The target is the ribonuclease P protein component from a Saprospiraceae bacterium.

Target sequence: MADLNLGSNQRLKHQKLIARLFKEGHSLFSYPFKLLWLPVESRSGSPFLFSVSIPKKTFPLAVQRNRLKRQTREAFRLQQLDIPEYPGRSVALMYIYVGKEAISYTSIDRSIRYLTKLLKKSIRKSNPPDV

Starting nanobody: QVQLQESGGGLVQPGGSLRLSCAASGSSSSILQKGWYRQTPGNQRELVATIELFDRTIYADSLKGRFTISRENAENTVYLQMNSLKPEDTAIYYCKYLISYTVFDFEDYWGQGTQVTVSS

In silico complex, binder last:
């Protein structure tokens, strides 16, 4: 189980929310990440519930997975203020690494920046002004 | 099983153009990324271009905009338009699809390759 090093109220760990994310979540992609996102009822007051999944099949050593998780968390932390909040809800986020090899922090940061742009557009479409 | 079929390769003179295509058949779930790679004798496969589900494109720096990747939304097909071809572009060109079958299952699929020969 990955420790995402965000505060406990910002971590995506609720089993029912995770199941909803897999079933109902919207997908975005920017290599090497697939991003699942879904607005959910706020349980902690946090605007985001963040998680990173690094497959053990691809990276059997925990040190490799933990390095990728830390780099992804840092890139997200630097970008999170650019993500518009969903009024009255938290946004569940899961970044899934699909690459076969580890990549540089610069490449991770570039992907997270691109996904942040896509997420911003997607949140705006999901919450149109005349709702 | 997903199968990839390249077409469009062949012999061309320097300065000419070719358009490669790659069609996917068989079971296809969520296709996350489509791409083109090339391999010259004695060298490893190198990236040419990729296009992602949300149309982010990445090109090898050395191609200087001579190559354009595109896709057909109604078909599982990716194209590579190659212009201003040079003898150094002579290679076997491979398509690759990254496919997601489930939330956590991802597989790379490679085509058999198509030869592009640029000869003076």
């Amino acid at each position: 189980m990955a420790d995402l090093n965000l505060g406990s109220n910002q971590r995506l760990k609720h089993q029912k929310l995770i199941a909803r994310l897999f079933k109902e979540g919207h997908s975005l992609f920017s290599y090497p990440f697939k991003l699942l996102w879904l607005p959910v009822e706020s349980r902690s007051g946090s605007p985001f519930l963040f998680s990173v999944s690094i497959p053990k099949k691809t990276f059997p050593l925990a040190v490799q997975r933990n390095r990728l998780k830390r780099q992804t968390r840092e890139a997200f932390r630097l970008q999170q203020l650019d993500i518009p909040e969903y009024p009255g809800r938290s946004v569940a986020l899961m970044y899934i690494y699909v690459g076969k090899e580890a990549i540089s922090y610069t490449s991770i940061d570039r992907s997270i920046r691109y996904l942040t742009k896509l997420l911003k557009k997607s949140i705006r479409k999901s919450n149109p002004p005349d709702v | 099983q997903v199968q990839l079929q390249e077409s469009g390769g062949g012999l061309v003179q320097p300065g000419g153009s070719l358009r490669l295509s790659c069609a996917a058949s068989g079971s296809s779930s969520s296709i996350l990324q489509k791409g083109w790679y090339r391999q010259t004798p004695g060298n490893q496969r190198e990236l040419v271009a990729t296009i992602e589900l949300f149309d982010r494109t990445i090109y090898a720096d050395s191609l200087k905009g001579r190559f354009t990747i595109s896709r057909e939304n109604a078909e599982n097909t990716v194209y590579l338009q190659m212009n201003s071809l040079k003898p150094e572009d002579t290679a076997i060109y491979y398509c690759k699809y990254l496919i997601s079958y489930t939330v956590f299952d991802f597989e790379d699929y490679w085509g058999q390759g198509t030869q592009v020969t640029v000869s003076s």

Structures and binding outcomes alike are in silico predictions, not measurements.

Trial 1 is D55G in the nanobody's CDR2 (numbered sequentially along the chain), where D55 only grazes target Y114. Under D55G, predicted affinity goes up, and the mutation is kept. G55 also just grazes Y114, but its neighbour R56 gains a backbone hydrogen bond to that tyrosine. Glycine's flexibility probably lets the loop settle into a shape that allows this bond.

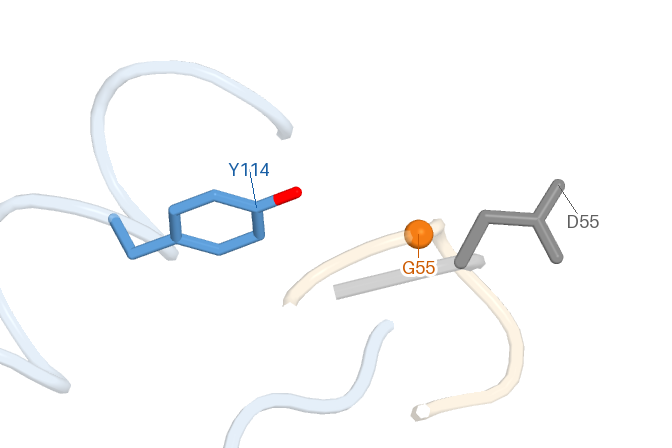
D55G beside target Y114, with the old side chain in gray, the new residue in orange and the target in blue. In every panel, a dashed line is a polar contact in that particular model; the text goes by what most predictions agree on, which may be fewer bonds.

Trial 2 is Q33M in CDR1, where Q33 brushes target F29 and Y31. The predicted affinity conferred by Q33M exceeds that of the running best, so it carries forward. M33 packs against Y31, and a flexible, nonpolar side chain likely suits that ring better than a polar amide does.

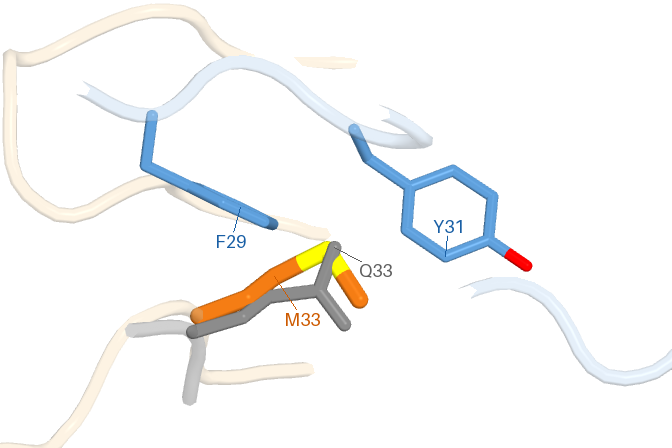
Q33M with target F29 and Y31.

Trial 3 combines F54V in CDR2 with F104M in CDR3. F54 sits against target L28, F29 and L118 and makes a backbone hydrogen bond to Y114, while F104 rests on target F22 and I96. Computed against the running best, the pair is strongly negative for binding and is dropped. M104 keeps both partners, but V54 retains only a glancing contact with Y114. Binder E52 also loses its hydrogen bond to target S30, and binder R56 ends up near the like-charged target R110. Valine is probably too small for the hydrophobic patch, although neither mutation is isolated here.

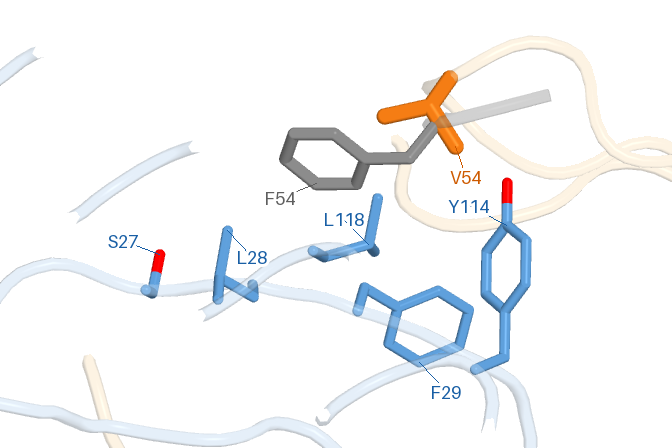
F54V with target S27, L28, F29, Y114 and L118.

Trial 4 is E52G in CDR2. E52 lies along target F29, S30 and Y31, hydrogen bonding to S30 and the Y31 backbone. As for E52G, the binder ends up binding far worse in the prediction. The model cannot place it reliably, which suggests that the glutamate's hydrogen bonds help anchor CDR2.

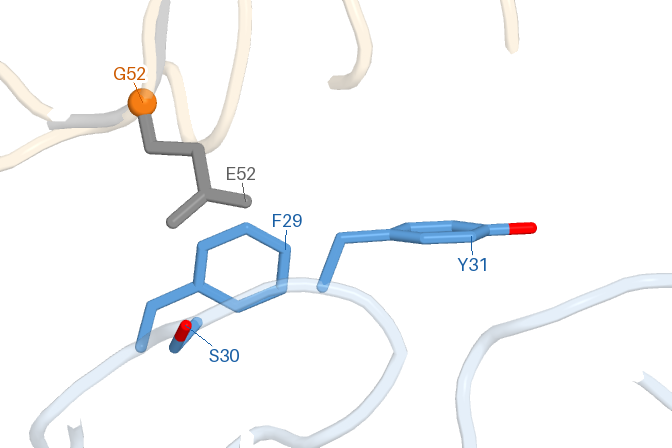
E52G overlaid on the earlier design's pose, with target F29, S30 and Y31.

Trial 5 is F54L alone, replacing the ring that contacts target L28, F29 and L118. Under F54L, predicted affinity falls sharply. L54 hardly reaches L28 and L118, the bond from binder E52 to target S30 goes again, and binder R56 again approaches target R110. Hydrophobicity alone seems insufficient: the ring's size and shape may also hold the neighbouring residues in position.

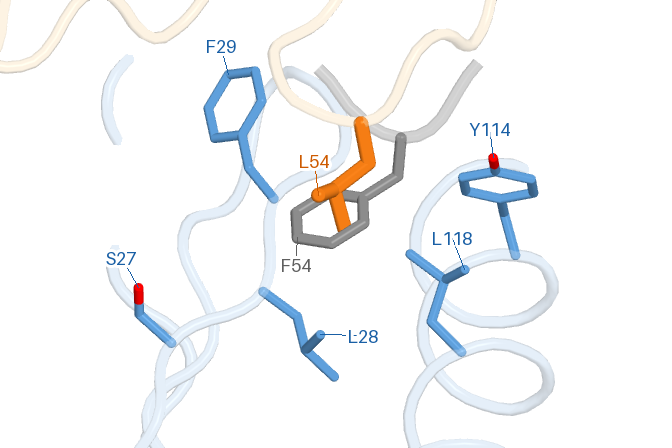
F54L with target S27, L28, F29, Y114 and L118.

Trial 6 makes E52L, F54T and F104L, changing the glutamate bonded to target S30 and Y31, the ring on target L28, F29 and L118, and the ring on target F22 and I96. The modelled affinity trails that of the running best by a wide margin. No dependable bound arrangement emerges. Earlier results make positions 52 and 54 the likely causes, but the effects cannot be separated.

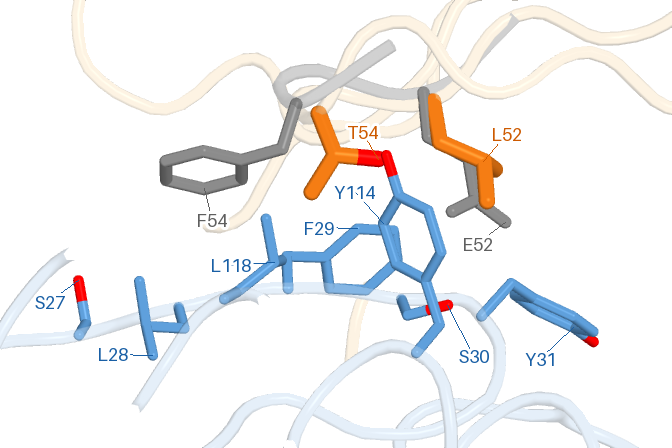
E52L and F54T overlaid on the earlier design's pose, with target S27 to Y31, Y114 and L118.

Trial 7 pairs S100E and D105R in CDR3. S100 hydrogen bonds to target K34, while D105 has no lasting target contact. Computed against the running best, the outcome is positive for binding, and both mutations join D55G and Q33M. E100 packs against K34 and forms a salt bridge with it, whereas R105 finds no regular partner. The new charge pair is the plausible explanation, though R105 could contribute indirectly.

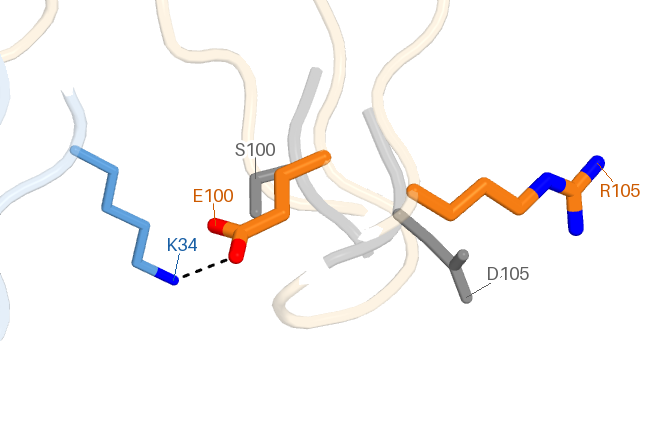
S100E and D105R with target K34.

Trial 8 combines F54W with L98F and E100M in CDR3. F54 covers target L28, F29 and L118, L98 leans on target F29 and Y31, and E100 pairs with target K34. With these three, the binder is expected to bind far worse. Its placement is uncertain, so any reason is a guess: the larger rings may crowd the area around F29, and methionine cannot form the salt bridge.

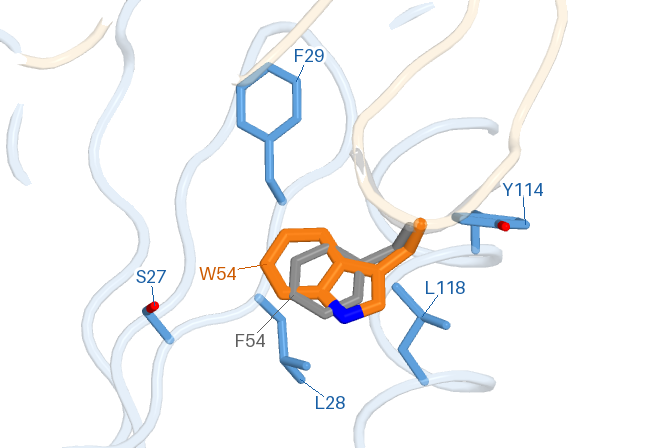
F54W with target S27, L28, F29, Y114 and L118.

Trial 9 makes F54L and E100D, at that same hydrophobic patch and the salt bridge to target K34. Under this pair, predicted affinity drops steeply. D100 preserves the bridge, but L54 packs only against target L118. The hydrogen bonds from binder E52 to target S30 and from binder R56 to target Y114 disappear. Since F54L is costly alone, it probably accounts for much of the loss.

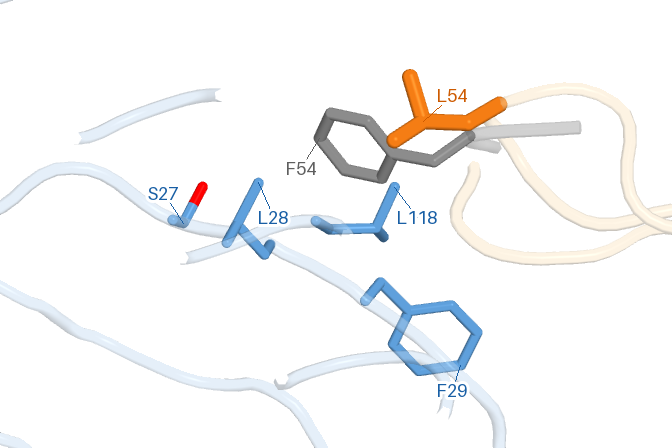
F54L with target S27, L28, F29 and L118.

Trial 10 combines E52A, F54L and F106Y. E52 and F54 hold the target stretch from L28 to Y31, while F106 in CDR3 contacts target K34, I96 and V98 and makes a backbone hydrogen bond to target K100. The predicted affinity falls far short of the running best. No trustworthy pose results, and with two sensitive CDR2 positions changed, little can be concluded about tyrosine at 106.

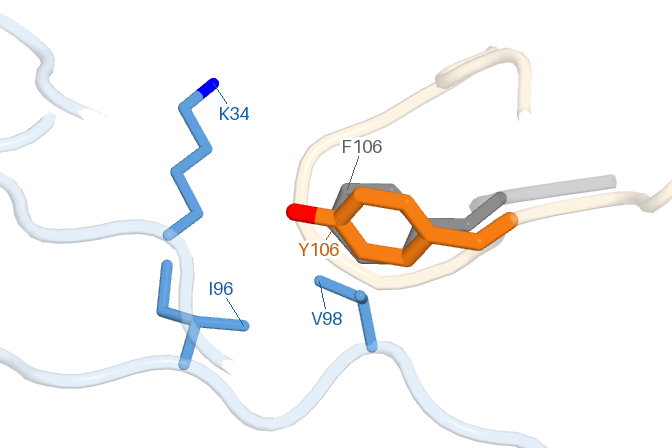
F106Y overlaid on the earlier design's pose, with target K34, I96 and V98.

Trial 11 is M33F, replacing the methionine that rests on target Y31. Computed against the running best, it is strongly negative for binding. F33 still contacts Y31, but binder L98 loses its packing against target F29. A rigid ring may displace neighbours that methionine accommodates, though the contacts hardly explain so large a drop.

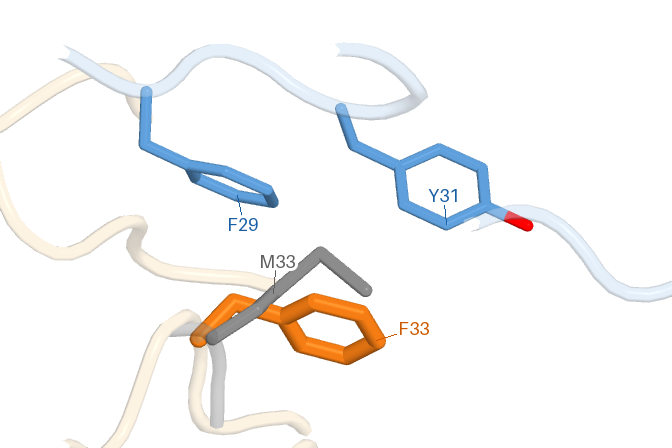
M33F with target F29 and Y31.

Trial 12 is F104T, replacing the ring against target F22 and I96. As for F104T, the binder is predicted to bind about as well as before, and the running best keeps F104. T104 only skims F22, and binder F106 loses its backbone hydrogen bond to target K100. These contacts apparently matter much less than those of F54.

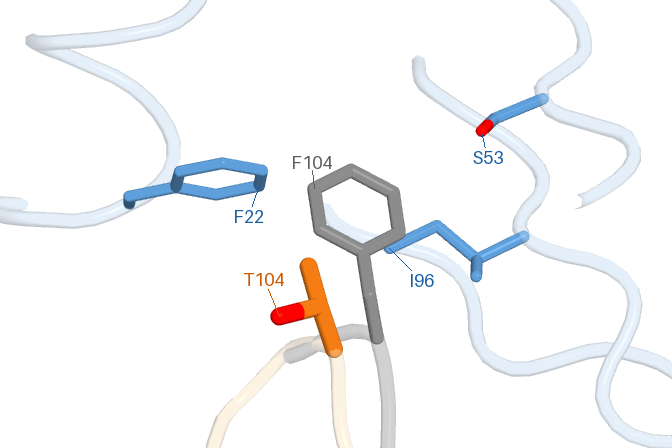
F104T with target F22, S53 and I96.

Trial 13 makes T57I in CDR2 plus Y101R and D108F in CDR3. T57 and Y101 have no persistent target contacts, and D108 lightly touches target K100. Under these mutations, predicted affinity goes up, and all three are kept. F108 packs against target Y31 and K100, while I57 and R101 remain without steady partners. Elsewhere, binder R56 gains packing with target R110 and binder F104 with target L36, as binder V103 leaves target F22. A ring against a tyrosine and a lysine's aliphatic stem could explain the gain, but D108F is not tested alone.

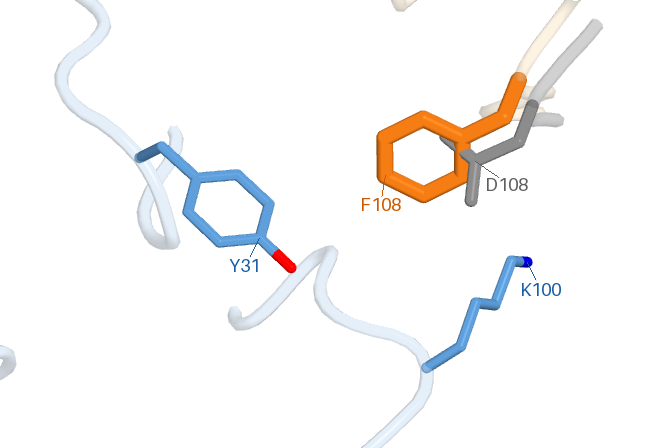
D108F with target Y31 and K100.

Trial 14 pairs S30G in the binder's CDR1 with V103K in CDR3. Neither old residue consistently touches the target in the running best. The predicted affinity conferred by the pair exceeds that of the running best, so both stay. K103 hydrogen bonds to the backbone of target F22, while G30 has no stable contact. Lysine offers reach and a donor group that valine lacks, which may be the benefit, although glycine could also relax CDR1.

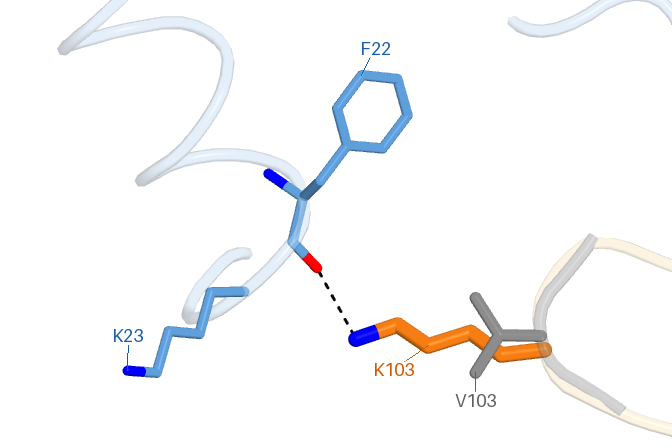
V103K with target F22 and K23.

Trial 15 combines E52N, L98I and F106Y. E52 bonds to target S30 and the Y31 backbone, L98 contacts target F29 and Y31, and F106 lies against target K34 and V98. Computed against the running best, the set is strongly negative for binding and is discarded. The model settles on no reliable complex. Losing the glutamate's reach and charge would fit the other E52 variants, but either CDR3 mutation may add to the damage.

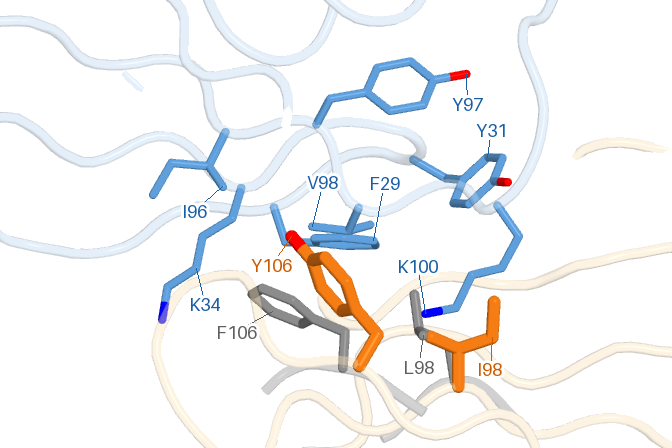
F106Y and L98I overlaid on the earlier design's pose, with target F29, Y31, K34, I96 and V98.

The overall best design carries S30G, Q33M, D55G, T57I, S100E, Y101R, V103K, D105R and D108F. It is predicted to bind far better than the start, with a confidently modelled interface.

Final nanobody: QVQLQESGGGLVQPGGSLRLSCAASGSSSGILMKGWYRQTPGNQRELVATIELFGRIIYADSLKGRFTISRENAENTVYLQMNSLKPEDTAIYYCKYLIERTKFRFEFYWGQGTQVTVSS

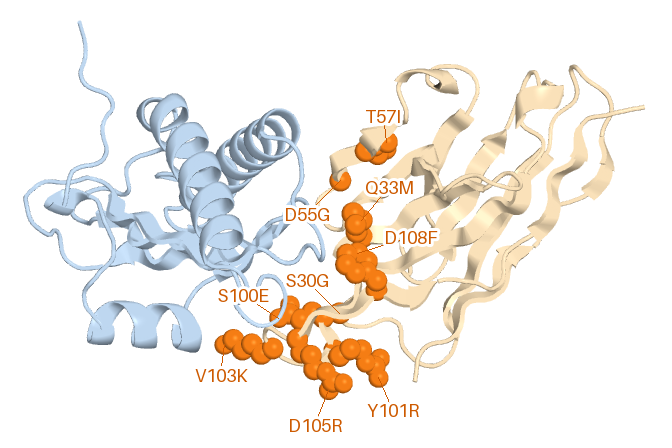
The whole final complex, with the target in pale blue, the binder in pale orange and side chains that differ from the start as orange spheres.

The predictions favor a binder anchored on the target stretch from L28 to Y31. In CDR2, that means glutamate at 52 to bond with target S30 and the Y31 backbone, phenylalanine at 54 against target L28, F29 and L118, and glycine at 55 beside an R56 that bonds to target S30, Y31 and Y114. Nonpolar binder residues L32, M33, L98 and F108 surround target F29 and Y31.

In CDR3, the favored design pairs an acid at 100 with target K34, reaches the target F22 backbone with lysine at 103, and lays F106 against target K34 and V98, though none of these is tested in isolation. Binder position 104 appears more forgiving, since it tolerates threonine. The predictions argue against putting phenylalanine at 33 and against replacing E52 or F54: every variant that changes either of those two fares far worse, even the conservative F54L.